# Design review: a minibinder against dTDP-4-dehydrorhamnose 3,5-epimerase

The target is bacterial dTDP-4-dehydrorhamnose 3,5-epimerase.

Target sequence: MTVKETKLKGCFIIEPQVFKDKRGYFVESYNQVAFNKALGLDINFVQDNESQSSKGVLRGLHYQLGEHAQAKLVRVLKGKVLDVVVDVRPKSVTFGEHFCVELSEANKKQLFVPKGFAHGFLVLQDHTIFSYKCDNFYNKASEAGIIYNDKDLDIDWQFAKEQLIISDKDLLLPSFKNAEL

Starting binder: QRELSAEELQKLSFDELYEYFRQMYEAARRAGDEAAEESVMSTAFRVMSFLGYPLADIRDALRRILEGR

Here is the predicted structure of the unmutated complex.
Amino acid sequence: MTVKETKLKGCFIIEPQVFKDKRGYFVESYNQVAFNKALGLDINFVQDNESQSSKGVLRGLHYQLGEHAQAKLVRVLKGKVLDVVVDVRPKSVTFGEHFCVELSEANKKQLFVPKGFAHGFLVLQDHTIFSYKCDNFYNKASEAGIIYNDKDLDIDWQFAKEQLIISDKDLLLPSFKNAEL
Amino acid sequence: QRELSAEELQKLSFDELYEYFRQMYEAARRAGDEAAEESVMSTAFRVMSFLGYPLADIRDALRRILEGR
């Protein structure tokens, strides 16, 4: 597998090796020993989540506070997303910066999102299956987030506002300046 | 440096806010108190945001505090 650090400290793009023939493909999508060695980490993923969504669905930007913070390894099984992360660690040299990457069935790219990052994605294709591993469990009381269209972050979601499908809960998220950290 | 109240912090200039939080951060570092380090930095962000400073200026101030000016 190939590993490249993004402009955000501790956030990595992973490209697994894919073996193809006439029958289809094989990919070792996750190997804990190889992953931890390549990133210089000791991550133990304990929960896997999966969703299927329609084109235009936008989810985020989400994180969990305190000891319930989650690191994530995200990928797309079918379809395509624009994946977006924001560094919300006040002691980080990249605090308040964001990064966008396309994740798709075709490119097989994965993104490692450290603890202390807000995360969201825009579904670019109907019937997209989004999958991710977490190193910590869901905790409702520690949920936090940032509004997707925050003016200071100025994230380019690529779709016009009229194309977006966003939950009421996500539309009520605070601005970056008002977010809990 | 003693802790200032919300009313006292609101009266400081940006340069004075920077120096206040820099001193608080250095004290937390010398004490080896990692929780206090985090609290100082998140409080600095919250106060400077509340007072309406541009995000670029806030981020620069926080980075300078971390670098130990």

All structures and binding outcomes here are computed predictions, not measurements.

## 1. Leu66Gln

Binder Leu66, in helix 4, rests against target Lys91. Leu66Gln is predicted to weaken binding, so the starting design remains the baseline, the best design so far. The variant has no reliable pose, but glutamine probably suits the lysine's hydrocarbon stem less well than leucine does.

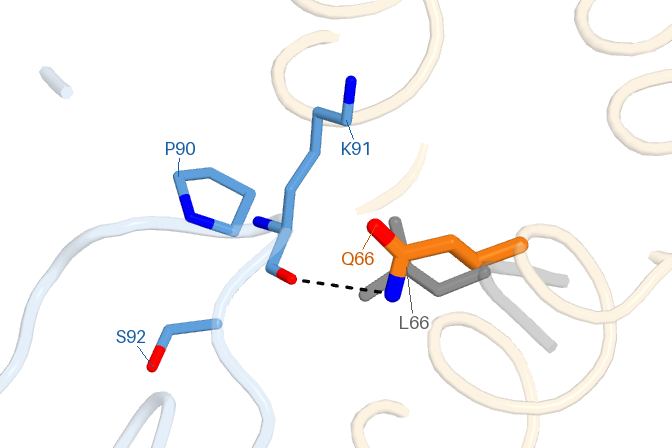
Leu66Gln, with the old side chain gray, the new one orange, and target Pro90, Lys91 and Ser92 blue. The close-ups each come from a single predicted structure, whose polar contacts are dashed; a bond that most other predictions lack is treated as absent in the text.

## 2. Arg46Lys and Leu55Phe

Binder Arg46 (helix 3) has no stable contact, while Leu55 (helix 4) touches target Asp152 and Phe176. Set against the baseline, this variant is a stronger predicted binder, and both mutations carry forward.

Lys46 hydrogen-bonds to the target's Ala179 backbone, and Phe55 adds target Gly96 to leucine's contacts. Elsewhere, packing shifts around target Pro90 to Ser92, and binder Arg59 loses its hydrogen bond to target Phe95 and salt bridge to Glu97. Either the broader ring or the new bond could explain the gain.

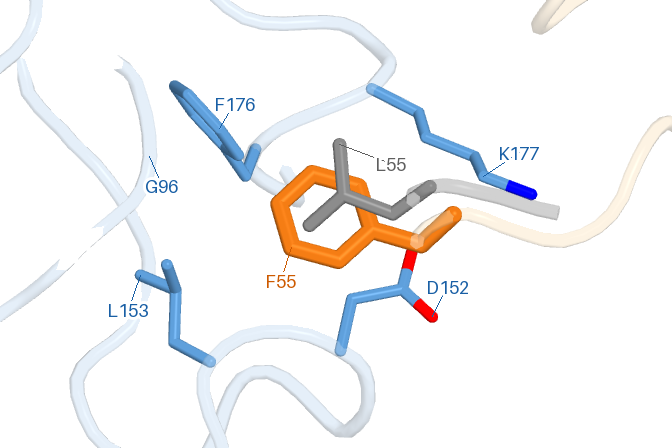
Leu55Phe with target Gly96, Asp152 and Phe176.

## 3. Phe45Val and Leu62Glu

Binder Phe45 (helix 3) nestles among target Phe95, Phe176, Lys177 and Leu181; binder Leu62 (helix 4) also meets Phe95. The predicted consequence for complex formation is a large loss, and the baseline stays. No dependable pose emerges. Shrinking one side chain and charging the other probably leaves this hydrophobic patch poorly covered.

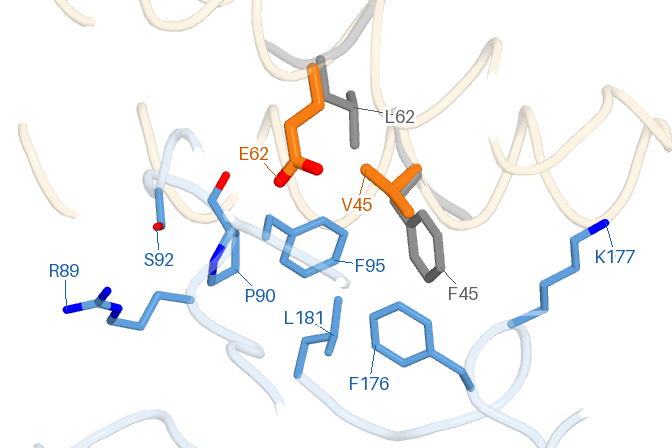
Phe45Val and Leu62Glu overlaid on the earlier pose, with target Phe95, Phe176 and Leu181.

## 4. Lys46Gln and Ser49Glu

In helix 3, binder Lys46 bonds to the target's Ala179 backbone, and Ser49 lies against target Lys177. These mutations are predicted to weaken binding greatly and are dropped. The binder cannot be placed confidently. Although glutamate could pair with lysine, it may crowd a site that fits serine; losing Lys46 may also matter.

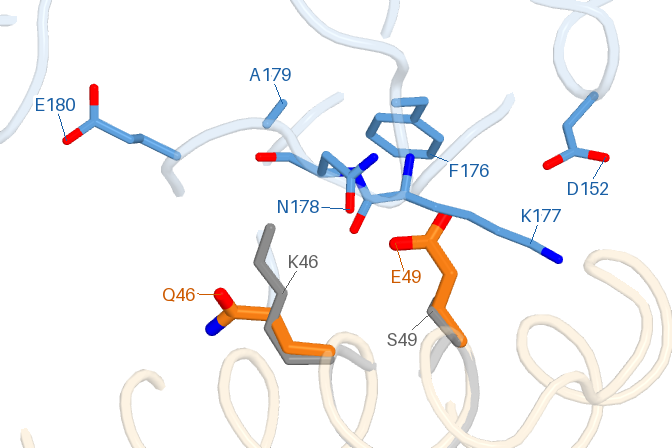
Lys46Gln and Ser49Glu overlaid on the earlier pose, with target Lys177, Ala179 and Glu180.

## 5. Glu38Ser and Phe55Met

Binder Glu38 (helix 3) contacts target Pro90 and Lys91, while binder Phe55 covers target Gly96, Asp152 and Phe176. The variant is modelled as roughly equivalent to the baseline and is not kept.

Ser38 only grazes its partners. Met55 trades target Gly96 for Lys177, and binder Arg59 regains its bonds to target Phe95 and Glu97. Gains and losses may cancel.

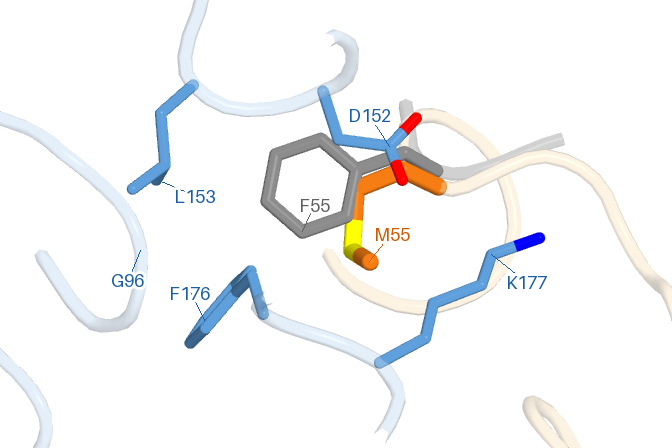
Phe55Met with target Gly96, Asp152, Phe176 and Lys177.

## 6. Met41Lys and Phe45His

Binder Met41 (helix 3) leans on target Pro90, and Phe45 fills the patch around target Phe95. The computed effect on complex formation is a steep loss, so neither mutation stays. There is no trustworthy pose, but two more polar side chains probably match these nonpolar surfaces poorly.

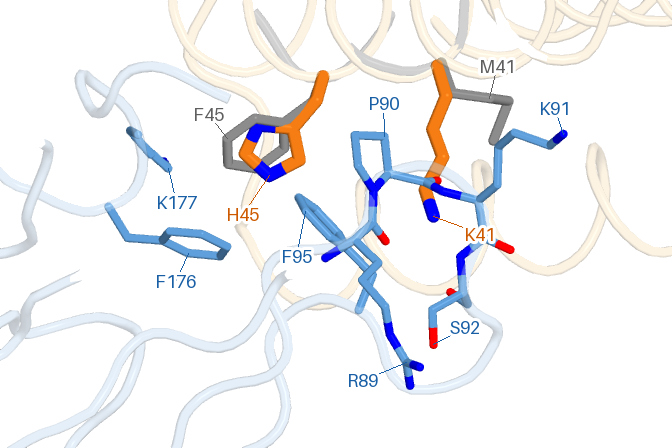
Met41Lys and Phe45His overlaid on the earlier pose, with target Pro90, Phe95 and Phe176.

## 7. Tyr53His

Binder Tyr53, in the loop between helices 3 and 4, hydrogen-bonds through its backbone to target Lys177. Tyr53His leaves predicted binding about as it is and is not adopted. Histidine keeps the bond, plausibly because it needs no side-chain atom from this position.

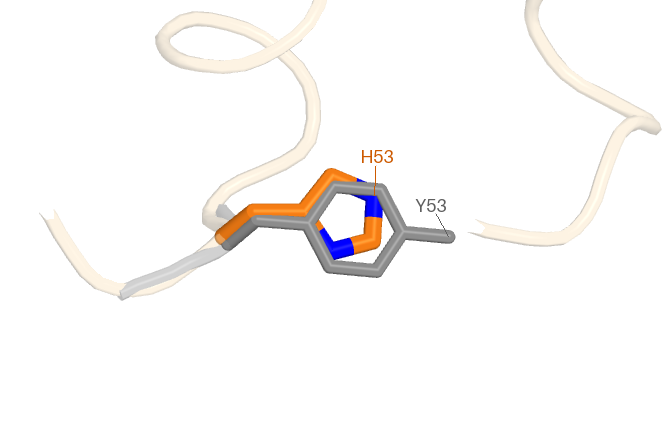
Tyr53His, with no target residue near enough to draw.

## 8. Ser42Arg

Binder Ser42 (helix 3) touches target Pro90. The Ser42Arg variant is a stronger predicted binder than the baseline and replaces it. Arginine retains that contact, reaches target Leu181 and hydrogen-bonds to its backbone. Its length likely lets it span both sites, with a stem for packing and a tip that donates hydrogen bonds.

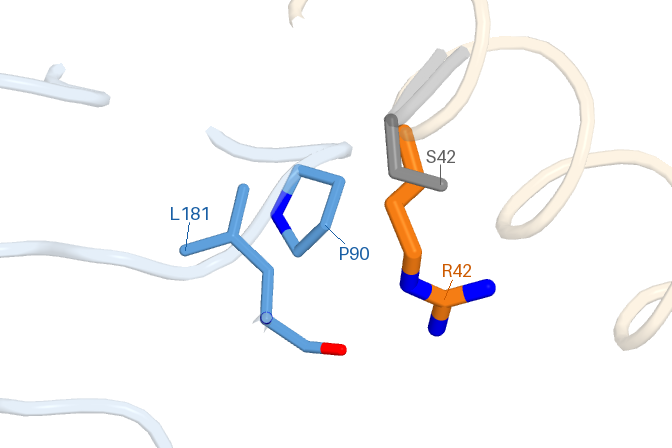
Ser42Arg with target Pro90 and Leu181.

## 9. Phe45His and Arg59Gln

Binder Phe45 occupies the hydrophobic patch; Arg59 (helix 4) now lies against target Gly96 and Glu97, bonding to the Gly96 backbone. The predicted result for complex formation is a loss, and the baseline holds.

His45 keeps target Phe95 and Phe176 but loses Lys177 and Leu181, while Gln59 bonds to the target's Phe95 backbone instead. Binder Glu38 leaves target Pro90, and binder Tyr53 loses its backbone bond. Reduced packing at either mutated position may be responsible.

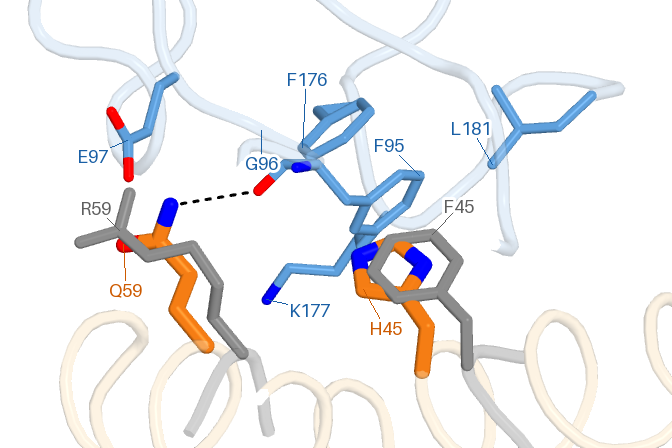
Phe45His and Arg59Gln with target Phe95, Gly96, Glu97 and Phe176.

## 10. Tyr18Phe and Glu67Leu

Neither binder Tyr18 (helix 2) nor Glu67 (helix 4) touches the target consistently. Together the mutations are predicted to strengthen binding, and both join the baseline. Leu67 meets target Val93, while Phe18 still has no steady partner. The new hydrophobic contact is the likelier cause, though neither mutation is tested alone.

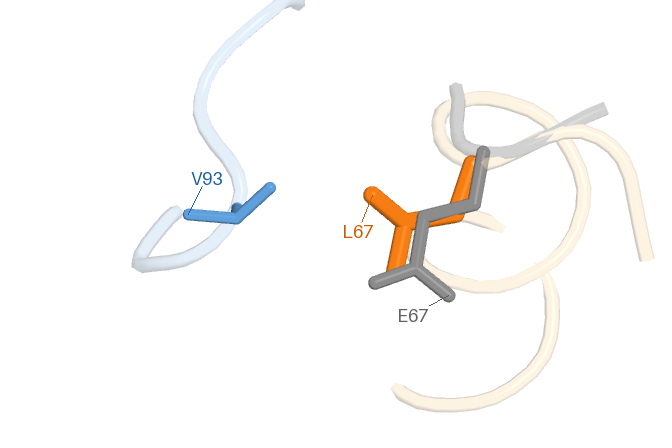
Glu67Leu with target Val93.

## 11. Phe45Arg and Ser49Asn

Binder Phe45 and Ser49 share target Lys177, with the ring also covering the hydrophobic patch. Against the baseline, this variant is a far weaker predicted binder and is discarded.

Arg45 hydrogen-bonds to the target backbone at Phe176, Lys177 and Ala179, and Asn49 does so at Lys177. However, Arg45 no longer packs against target Phe176 or Lys177, binder Arg42 loses its packing with target Leu181, and binder Tyr53 loses its bond. The added hydrogen bonds apparently cannot repay these losses.

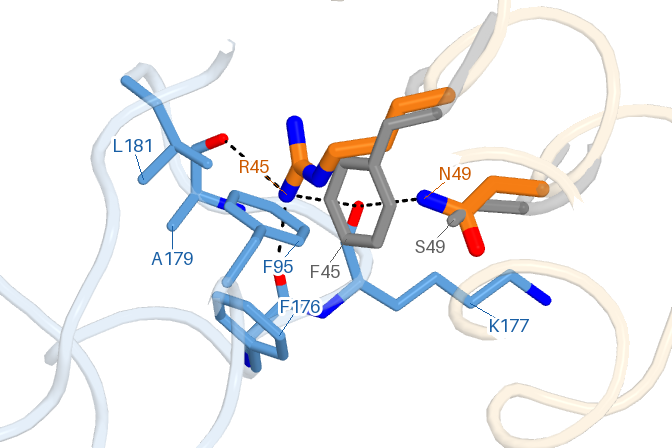
Phe45Arg and Ser49Asn with target Phe95, Phe176, Lys177 and Ala179.

## 12. Glu34Ser and Ala56Lys

Binder Glu34 (helix 3) just brushes target Lys91, and Ala56 (helix 4) has no lasting contact. The prediction for complex formation is essentially no difference, so the baseline stays. Contacts are likewise unchanged, suggesting both positions are peripheral.

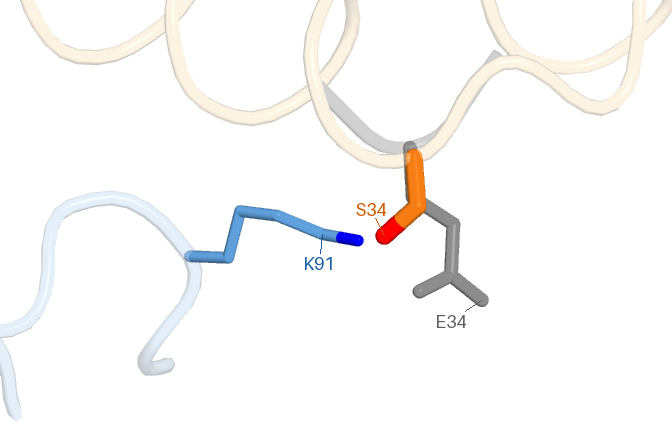
Glu34Ser with target Lys91.

## 13. Tyr25Phe and Phe50Lys

Binder Tyr25 (helix 2) skims target Lys91, while Phe50 (helix 3) has no regular target partner. The mutations are predicted to strengthen binding, and both are kept. Neither new residue touches the target steadily, so the contacts do not explain the gain.

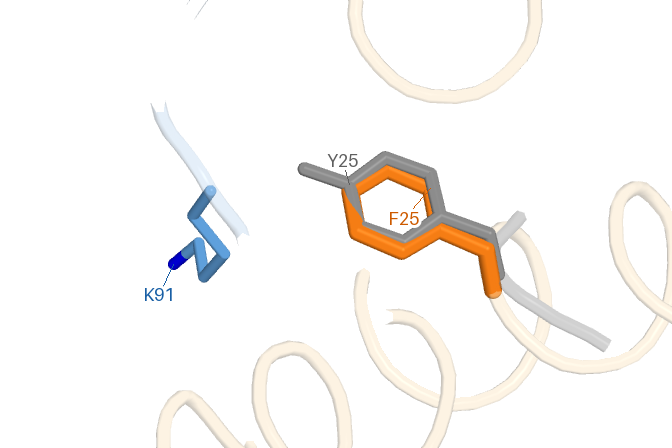
Tyr25Phe with target Lys91.

## 14. Tyr53Glu and Ile58Trp

Binder Tyr53 makes its backbone bond to target Lys177, which Ile58 (helix 4) scarcely reaches. The variant is expected to bind far more weakly than the baseline and is rejected. No convincing pose forms. Glutamate might be repelled by target Asp152, or bulky tryptophan might disturb the binder's helices.

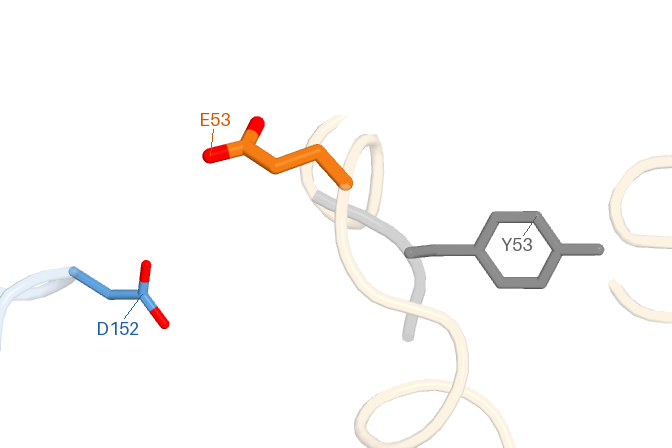
Tyr53Glu overlaid on the earlier pose, with target Asp152.

## 15. Phe45Asp and Ser49Asp

Binder Phe45 sits on the hydrophobic patch, with Ser49 beside it against target Lys177. The modelled consequence for complex formation is a large loss, leaving the baseline in place. The pose is uncertain, but removing the ring and burying negative charge would probably both be costly.

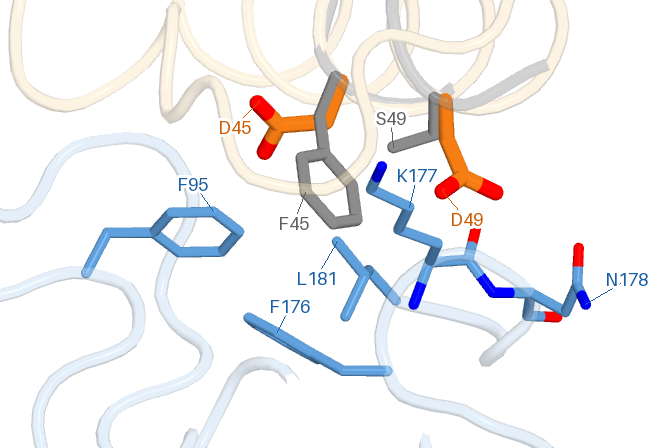
Phe45Asp and Ser49Asp overlaid on the earlier pose, with target Phe95, Phe176 and Lys177.

## Final design

Variant 13 is the best overall, with a confidently modelled interface and far stronger predicted binding than the start. It carries Tyr18Phe, Tyr25Phe, Ser42Arg, Arg46Lys, Phe50Lys, Leu55Phe and Glu67Leu.

Final binder: QRELSAEELQKLSFDELFEYFRQMFEAARRAGDEAAEESVMRTAFKVMSKLGYPFADIRDALRRILLGR

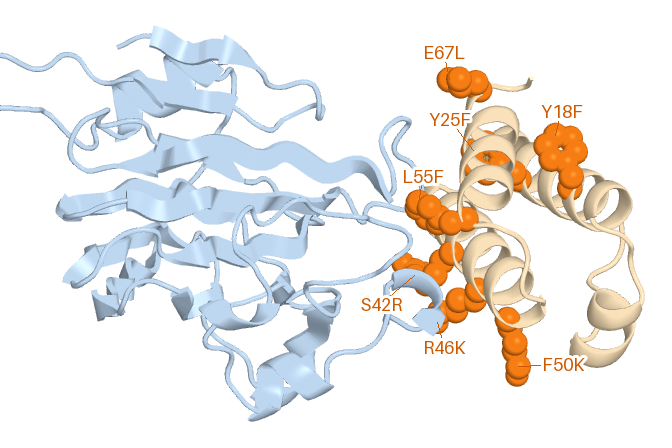
The final complex, with the target pale blue, the binder pale orange and the mutated side chains as orange spheres.

## What this target wants

The predictions favor hydrophobic cover for target Phe95 and Phe176, supplied by binder Phe45, Leu62 and a large nonpolar residue at 55. They also favor binder Leu66 and Leu67 along target Lys91 to Val93, and a long hydrogen-bond donor, Arg42, between target Pro90 and Leu181.

Around these, binder Glu37 forms a salt bridge with target Lys91, and binder Glu38 and Met41 rest on target Pro90. The binder's small Ser49 and its backbone at 53 hold target Lys177.

The predictions argue against glutamine at binder position 66, smaller or polar residues at 45, charges at 41 or 62, larger polar residues at 49, and Glu53 combined with Trp58. Only the first warning rests on a lone mutation, but every variant that replaces Phe45 is predicted to bind more weakly, even one that adds hydrogen bonds.